Target sequence, a bacterial activator of HSP90 ATPase: MSNQSEANNRTVTLKRTFNAPIKLVWEAWTHSEHIAQWWGPKGMNTKVIEHDFRVGGKWKYAMQMPDGNEFISDGVYLEIVKFEKICSSANFKPMTEGVEIQALFEENGDKTNFTFNVVHPTEEYCEQQTKMGIMNGWGSVFDRLGEFLEEK

Starting binder, an 82-residue helical minibinder: SIPPGERERLARAARRLIRDMQRLVAGKKVEATDEEDEDESQRVIREFAAYNPAYEPARHAGRSAFVLYFVLKSILRTLEAM

Modelled complex:
Amino acid sequence: MSNQSEANNRTVTLKRTFNAPIKLVWEAWTHSEHIAQWWGPKGMNTKVIEHDFRVGGKWKYAMQMPDGNEFISDGVYLEIVKFEKICSSANFKPMTEGVEIQALFEENGDKTNFTFNVVHPTEEYCEQQTKMGIMNGWGSVFDRLGEFLEEK
Amino acid sequence: SIPPGERERLARAARRLIRDMQRLVAGKKVEATDEEDEDESQRVIREFAAYNPAYEPARHAGRSAFVLYFVLKSILRTLEAM
Repeated sequence: MSNQSEANNRTVTLKRTFNAPIKLVWEAWTHSEHIAQWWGPKGMNTKVIEHDFRVGGKWKYAMQMPDGNEFISDGVYLEIVKFEKICSSANFKPMTEGVEIQALFEENGDKTNFTFNVVHPTEEYCEQQTKMGIMNGWGSVFDRLGEFLEEK
Repeated sequence: SIPPGERERLARAARRLIRDMQRLVAGKKVEATDEEDEDESQRVIREFAAYNPAYEPARHAGRSAFVLYFVLKSILRTLEAM
């Protein structure tokens, strides 16, 4: 897997090519029953609390540890272009807050090119988050997404 | 069963590591380097897993401070409940 940071000094970028047609990848991001199957690092189970998939809609997921502890991620959808783009505000308190996440989708024959950007409020915050391993964290999530898509 | 002395030692280490991560996200200085705290986090997780071999999150901690933070919090809560 190749993870690369883009040259924008406030943005961390990950890229993947998923072995699935764009419609399946899109549905994995837009249907709450799919989100629950792959969102979050391996070892955590995700419960969907809110998933109002529209511009201005809120999303909220509880990432559950096997011991019953829950950690909340949430955001508001800012832009949705079917089969092309999903942008939202995002918080993963207390470790990450006040970012914008951008999921970009592009057809590649029977596969899908996927680009994921995490836009930070400042250069300093982006550098801090990068040192904390944000690329490894999201990398694990997208490895899980790839596995989910191949099971379909 | 984890021996009480080991339980207290691991809990103390986990509390320090969690505090360091909280300070880092708040923009404050910490004495240990990121590599030193990552190494210690992996050690705490490995030692906990030795007493709890079925604990799945220990197998997936990796190098992300986000994941390490939540795994350490889960371990700490488990140790404190004993």

The site on the target is largely nonpolar. Strands supply Met63, Met65, Phe71, Phe92 and Met95, and helical stretches add Gln128, Lys131, Met132, Asn136, Gly137 and Val141. Loops contribute Gly40 through Met44, Pro66, Asp67 and Pro94.

None of these binders has been made or tested; all structures and binding effects are computed. Each mutant is built on the best design so far, called the parent, and compared with it.

## Mutant 1: S64L and F70V

Binder Ser64 grazes target Met132, Gly133, Asn136 and Gly137, while binder Phe70 rests on target Phe71 and Pro94. With S64L and F70V swapped in, is the binder predicted to hold on any differently?

Result: Yes, it loses much of its predicted hold, and the parent stays. No reliable bound arrangement emerges. Leucine may crowd the target backbone, but neither mutation can be blamed alone.

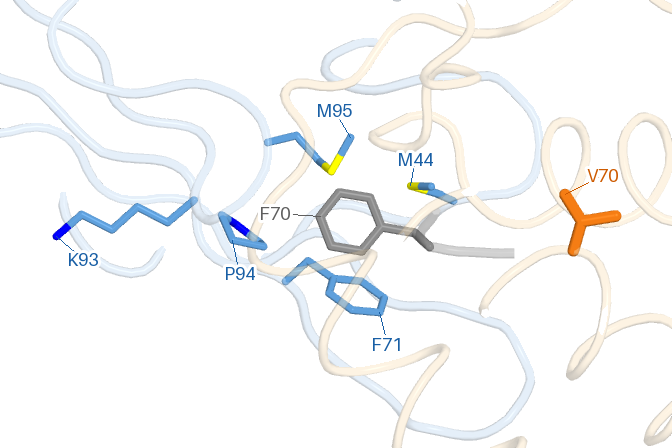
F70V overlaid on the parent's pose near target Phe71 and Pro94, with the old side chain gray, the new one orange and target residues blue. These views use one predicted model apiece and draw its polar contacts as dashes; the description keeps to bonds found in a majority of the models.

## Mutant 2: L24Y and F66V

Binder Leu24 touches target Met132 and makes a backbone hydrogen bond to Gln128. Binder Phe66 contacts target Pro41, Met63, Phe92 and Met95. Which way do you predict L24Y and F66V shift affinity?

Result: Upward; predicted affinity rises, and both mutations carry forward. Tyr24 keeps the old contacts, lies against target Gln128 and adds a hydrogen bond to its backbone. Val66 meets target Phe71 and Met95. The added ring, the nonpolar repacking or both may help.

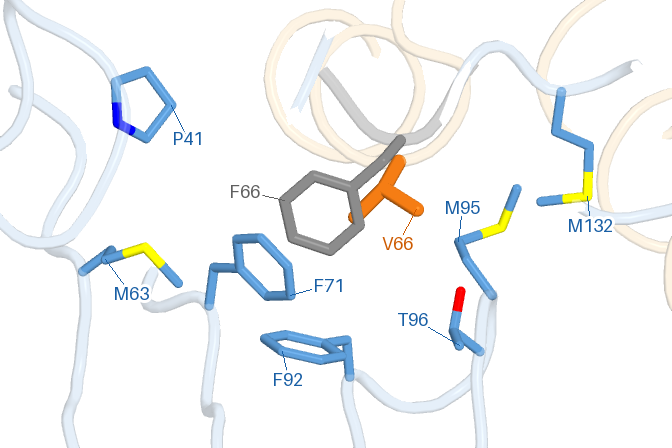
F66V among target Pro41, Met63, Phe71, Phe92 and Met95.

## Mutant 3: R63K

Binder Arg63, in a loop, hydrogen-bonds through its backbone to target Asn136. Does R63K impair predicted binding?

Result: No; predicted binding is about the same, and the parent stays. Lysine keeps the bond and also leans on target Asn136. A backbone interaction plausibly tolerates either long, positive side chain.

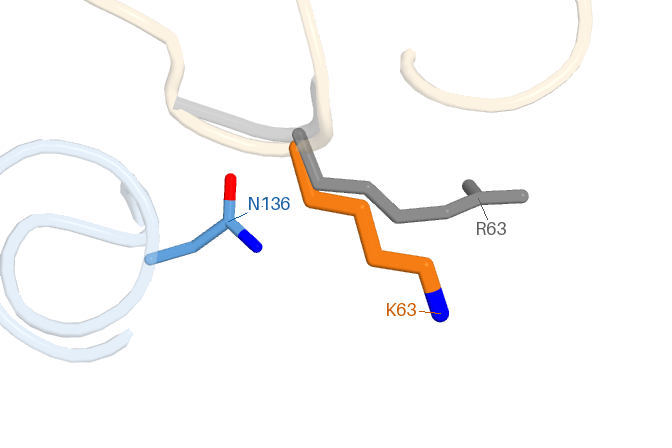
R63K beside target Asn136.

## Mutant 4: Y55D and G62S

Binder Tyr55, in helix 3, lies against target Pro66, and binder loop residue Gly62 skims target Asn136. Which direction does predicted affinity move with Y55D and G62S?

Result: Sharply downward in the prediction, so both are dropped. The binder cannot be placed with confidence. Aspartate may forfeit favorable ring-on-proline packing, or serine may strain a loop shape that suits glycine.

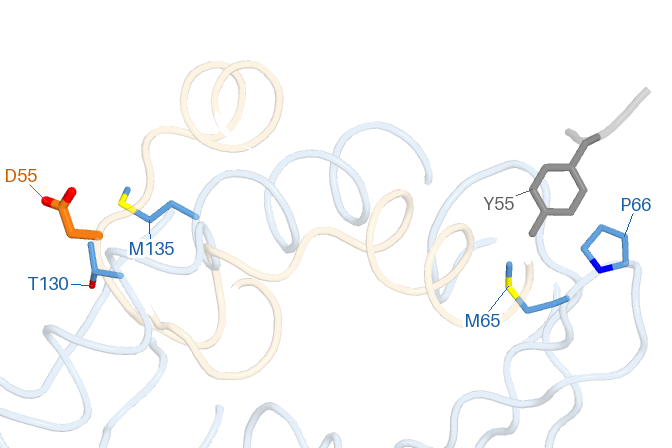
Y55D overlaid on the parent's pose near target Met65 and Pro66.

## Mutant 5: Q22E and F70P

Binder Gln22, in helix 1, has no lasting target contact, while Phe70, in helix 4, touches target Phe71. Quick check on Q22E with F70P: gain, loss, or wash?

Result: A predicted gain, making this the parent. Pro70 contacts target Met63 as well as Phe71, while Glu22 stays off the interface. Nearby contacts shift, and binder Pro57 trades target Pro66 for Gly43. The compact proline may reseat the helix, though the added charge could also contribute.

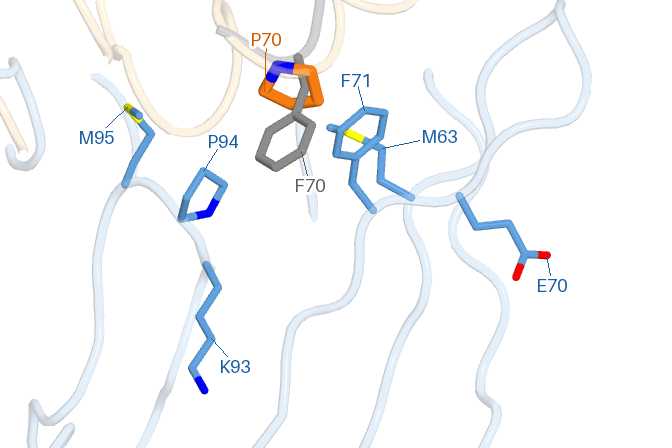
F70P near target Met63, Phe71 and Pro94.

## Mutant 6: H60D and K73E

Binder His60 brushes target Pro41 and Lys42, and binder Lys73 just reaches target Phe71. Are H60D and K73E together enhancing, neutral, or detrimental?

Result: Neutral for predicted affinity, and neither is kept. Neither acidic side chain holds a target contact, which suggests that the faint original contacts contribute little.

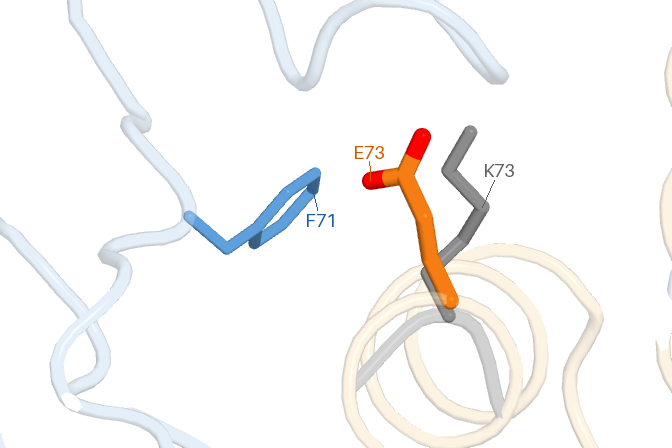
K73E near target Phe71.

## Mutant 7: V67K and S74M

In binder helix 4, Val67 sits on target Pro41, while Ser74 touches target Met65 and hydrogen-bonds to target Asp67. Do V67K and S74M change the binder's modelled hold?

Result: Yes, the modelled hold is far weaker, and the parent stays. There is no dependable complex to inspect. Burying a lysine charge against a nonpolar surface is a plausible cost, as is losing the serine hydroxyl.

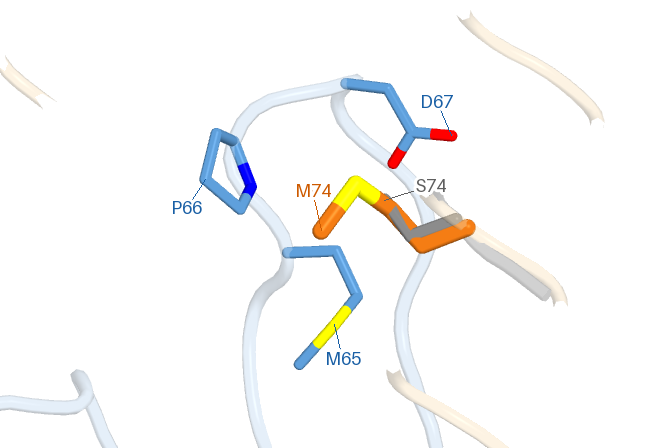
S74M overlaid on the parent's pose beside target Met65, Pro66 and Asp67.

## Mutant 8: A32Y and S74M

Binder loop residue Ala32 touches target Lys131, and binder Ser74 again starts against target Met65 and Asp67. Which way should A32Y and S74M shift affinity?

Result: Downward; predicted affinity drops, and neither is kept. Tyr32 still touches target Lys131. Met74 spreads over target Met65, Pro66 and Asp67 but loses the hydrogen bond, which the extra packing may not repay. The milder loss here suggests that V67K adds to the damage in mutant 7.

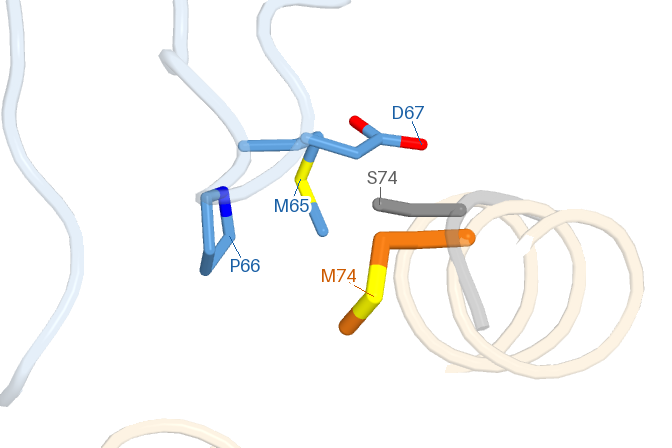
S74M with target Met65, Pro66 and Asp67.

## Mutant 9: A32E and A58F

Binder Ala32 contacts target Lys131, and Ala58, in binder helix 3, grazes target Met44. Do A32E and A58F impair predicted binding?

Result: No; predicted binding is left intact, and the parent stays. Phe58 covers target Met44, Met65 and Pro66, while Glu32 loses touch with target Lys131 despite their opposite charges. The effects may cancel, or both may be small.

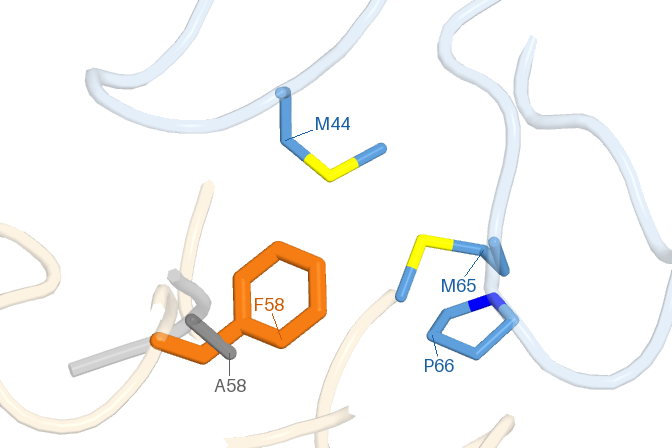
A58F beside target Met44, Met65 and Pro66.

## Mutant 10: D34P

Binder Asp34, in helix 2, makes no consistent contact with the target. Which direction does computed affinity move with D34P?

Result: Computed affinity moves upward, and D34P joins the parent. Pro34 lightly touches target Lys131, and binder Val66 picks up contact with target Phe71. These small changes hardly explain the gain; proline may stiffen the beginning of its helix.

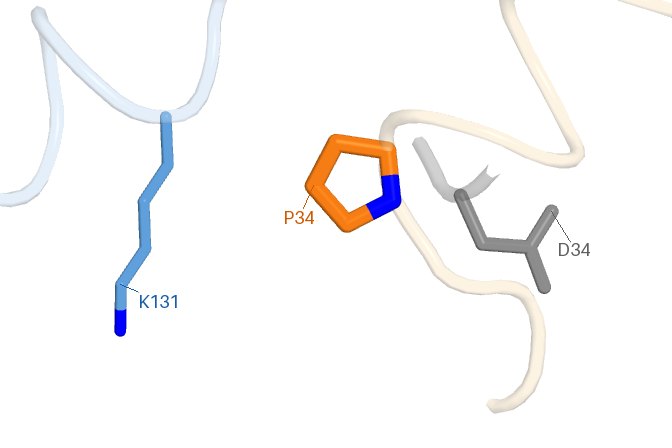
D34P near target Lys131.

## Mutant 11: A65F and V67F

Binder Ala65 touches target Met132, and their backbones share a hydrogen bond. Binder Val67 rests on target Pro41. Are A65F and V67F a gain, a loss, or a wash?

Result: A predicted gain, and both carry forward. Phe65 keeps alanine's contacts and adds target Met95. Phe67 spans target Gly40, Pro41, Met63, Gly137 and Val141. The rings probably fill nonpolar space that smaller residues leave open, though their separate shares are unknown.

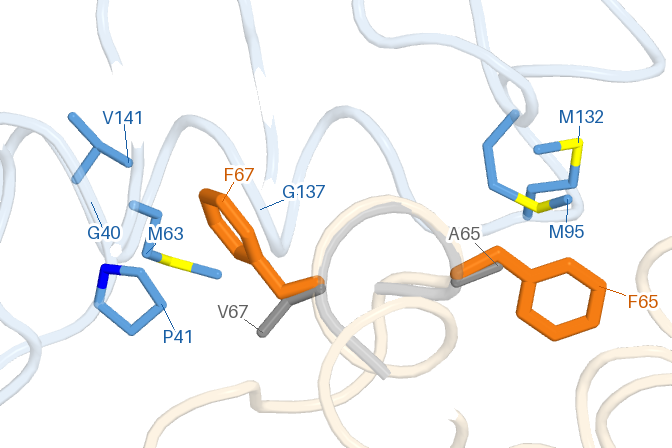
A65F and V67F among target Pro41, Met63, Met95, Met132 and Val141.

## Mutant 12: F67D and V71I

Binder Phe67 covers the patch around target Pro41 and Val141, while binder Val71 skims target Met65. With F67D and V71I, is the binder expected to hold on differently?

Result: Yes, its expected hold is far weaker, and the parent stays. The binder's new Asp67 has no stable target contact, and Ile71 only skims target Met65. The likely cause is a small, charged group replacing a ring on a nonpolar patch.

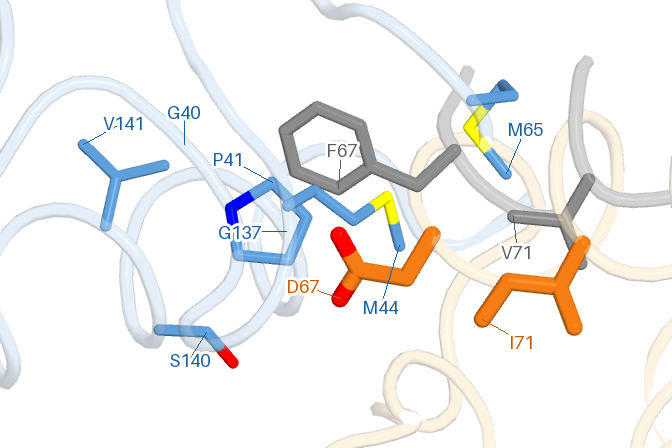
F67D and V71I near target Pro41, Met44, Met65 and Val141.

## Mutant 13: V71I

Binder Val71, in helix 4, makes only glancing contact with target Met65. Which way do you predict V71I alone shifts affinity?

Result: Neither way; predicted affinity is essentially unchanged, and the parent stays. Ile71 settles against target Met44 and Met65, while binder Phe67 loses target Met63. This points to F67D as the source of the loss in mutant 12.

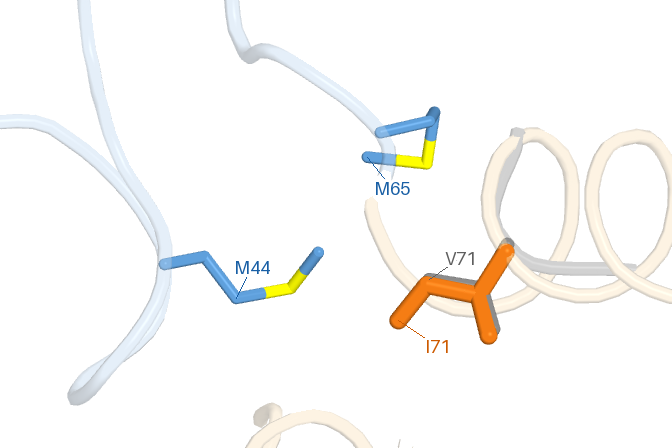
V71I beside target Met44 and Met65.

## Mutant 14: Y24L and V25L

In binder helix 1, Tyr24 and Val25 both hydrogen-bond to target Gln128 and touch Met132, and Val25 also reaches target Met95. Do Y24L and V25L impair predicted binding?

Result: Yes, predicted binding is impaired, and both are dropped. Leu25 keeps valine's contacts, but Leu24 gives up the packing against target Gln128 and the bond to its backbone. Binder Met21 and Phe65 also lose target Met95. The missing ring or crowding by Leu25 could be responsible.

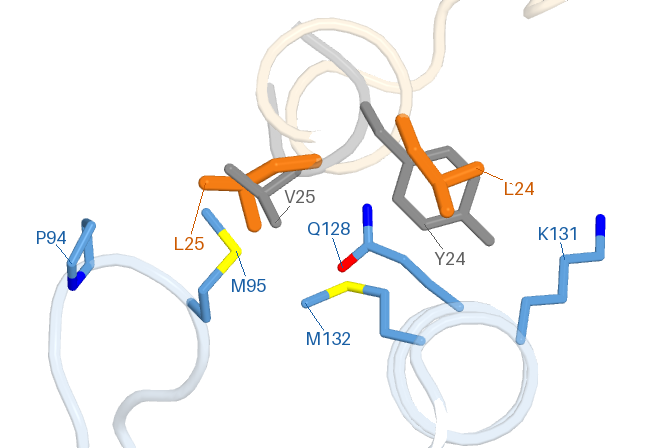
Y24L and V25L near target Met95, Gln128 and Met132.

## Mutant 15: V71T and R77E

Binder Val71 grazes target Met65. Farther along helix 4, Arg77 forms a salt bridge with target Asp67 and touches Asn69. Where does predicted affinity move with V71T and R77E?

Result: Predicted affinity falls steeply, and the parent stays. No trustworthy bound structure emerges. Glutamate would replace attraction to target Asp67 with repulsion, a likely cause, although the polar threonine may contribute.

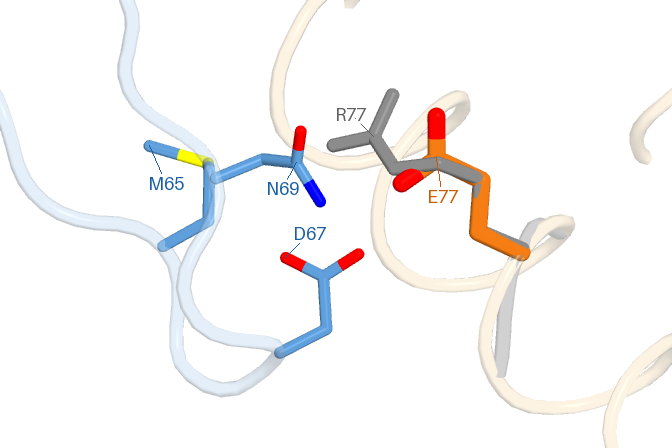
R77E overlaid on the parent's pose near target Asp67 and Asn69.

## Mutant 16: Y24G and P57K

Binder Tyr24 engages target Gln128 and Met132, and Pro57, in binder helix 3, rests on target Gly43. Are Y24G and P57K enhancing, neutral, or detrimental?

Result: Detrimental to predicted affinity, so neither is kept. Lys57 still meets target Gly43, but Gly24 scarcely reaches the target, and binder Phe65 loses its backbone bond to target Met132. Removing the ring seems the likelier cause.

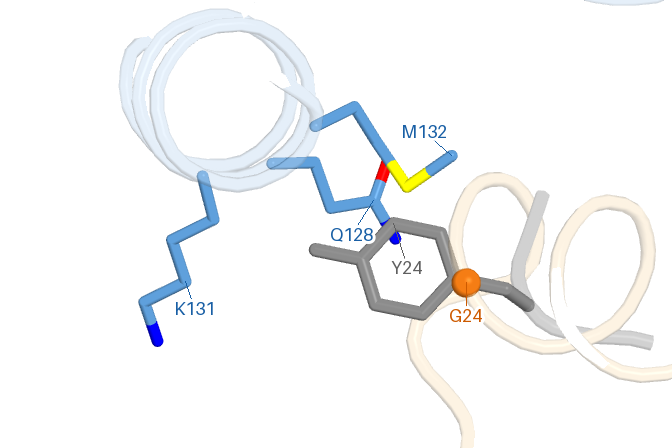
Y24G beside target Gln128, Lys131 and Met132.

## Mutant 17: Y24F and H60D

Binder Tyr24 lies on target Gln128 and Met132 and bonds to the Gln128 backbone. Binder His60 touches target Lys42. Do Y24F and H60D change the modelled hold?

Result: Not really; the modelled hold is much as before, and the parent stays. Phe24 loses that bond but keeps its own backbone bond and its packing, adding target Lys131. Asp60 only brushes target Lys42. The ring appears to matter more than its hydroxyl.

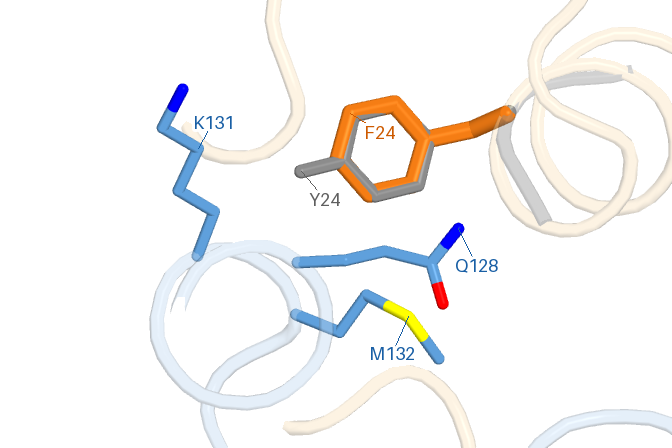
Y24F beside target Gln128, Lys131 and Met132.

## Mutant 18: S74V

Binder Ser74 touches target Met65 and hydrogen-bonds to target Asp67. Quick check on S74V: gain, loss, or wash?

Result: A predicted loss, so serine stays. Val74 still touches target Met65 but has no hydroxyl to offer Asp67, and binder Arg63 loses its bond to target Asn136. Like mutant 8, this suggests that nonpolar packing cannot replace the serine's hydrogen bond.

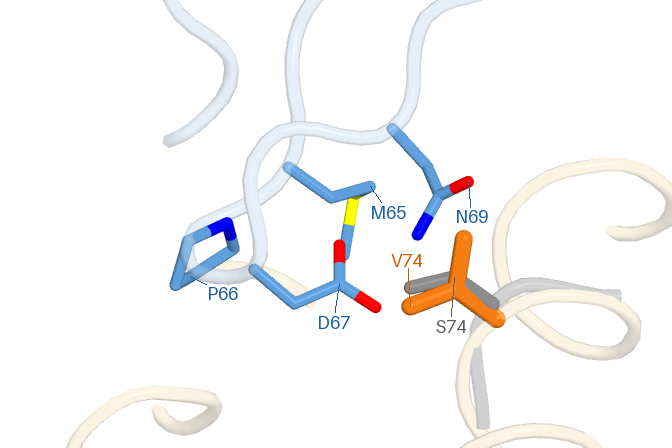
S74V near target Met65, Asp67 and Asn69.

## Mutant 19: H60D

Binder His60, in helix 3, lies against target Lys42. With H60D alone, is the binder predicted to hold on any differently?

Result: Not really; predicted binding is about the same, and the parent stays. Asp60 forms no lasting contact, even with the positive target Lys42, while binder Ala61 gains contact with target Pro41. Position 60 appears peripheral.

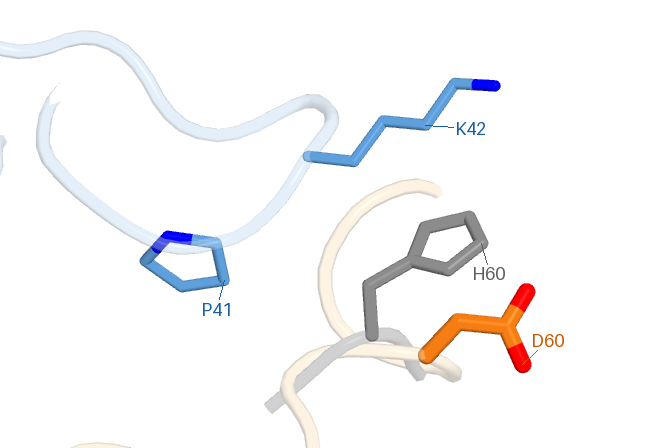
H60D near target Pro41 and Lys42.

## What this target wants

The best design is mutant 11, which carries Q22E, L24Y, D34P, A65F, F66V, V67F and F70P. Its predicted binding is far better than that of the start, and its interface is modelled with confidence.

Final sequence: SIPPGERERLARAARRLIRDMERYVAGKKVEATPEEDEDESQRVIREFAAYNPAYEPARHAGRSFVFLYPVLKSILRTLEAM

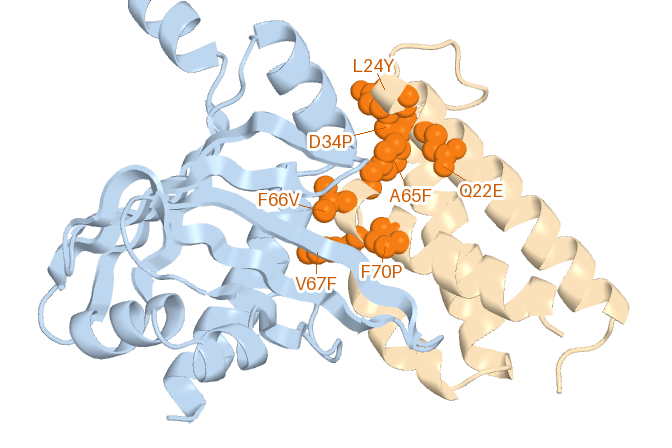
The whole final complex, with the target pale blue, the binder pale orange and side chains that differ from the start as orange spheres.

The predictions favor a nonpolar face on binder helix 4. Phe65 lies on target Met95 and Met132, Phe67 fills the patch around target Pro41 and Val141, and Tyr69 covers target Pro94 and Met95. Compact Val66 and Pro70 fit between them. On binder helix 1, an aromatic ring at position 24, tyrosine or phenylalanine, suits target Gln128 and Met132. These preferences come mostly from paired mutations, whereas proline at binder position 34 helps on its own.

Around target Asp67, the predictions favor polar partners: a small hydrogen-bond donor at binder position 74 and a positive side chain at 77. They disfavor charge at binder position 67, nonpolar replacements at 74 and loss of the ring at 24. With less certainty, they also argue against acids at 55 or 77 and larger residues at loop positions 62 and 64. Binder positions 60, 63 and 73 tolerate the substitutions tried, and extra packing at 58 or 71 brings no clear predicted benefit.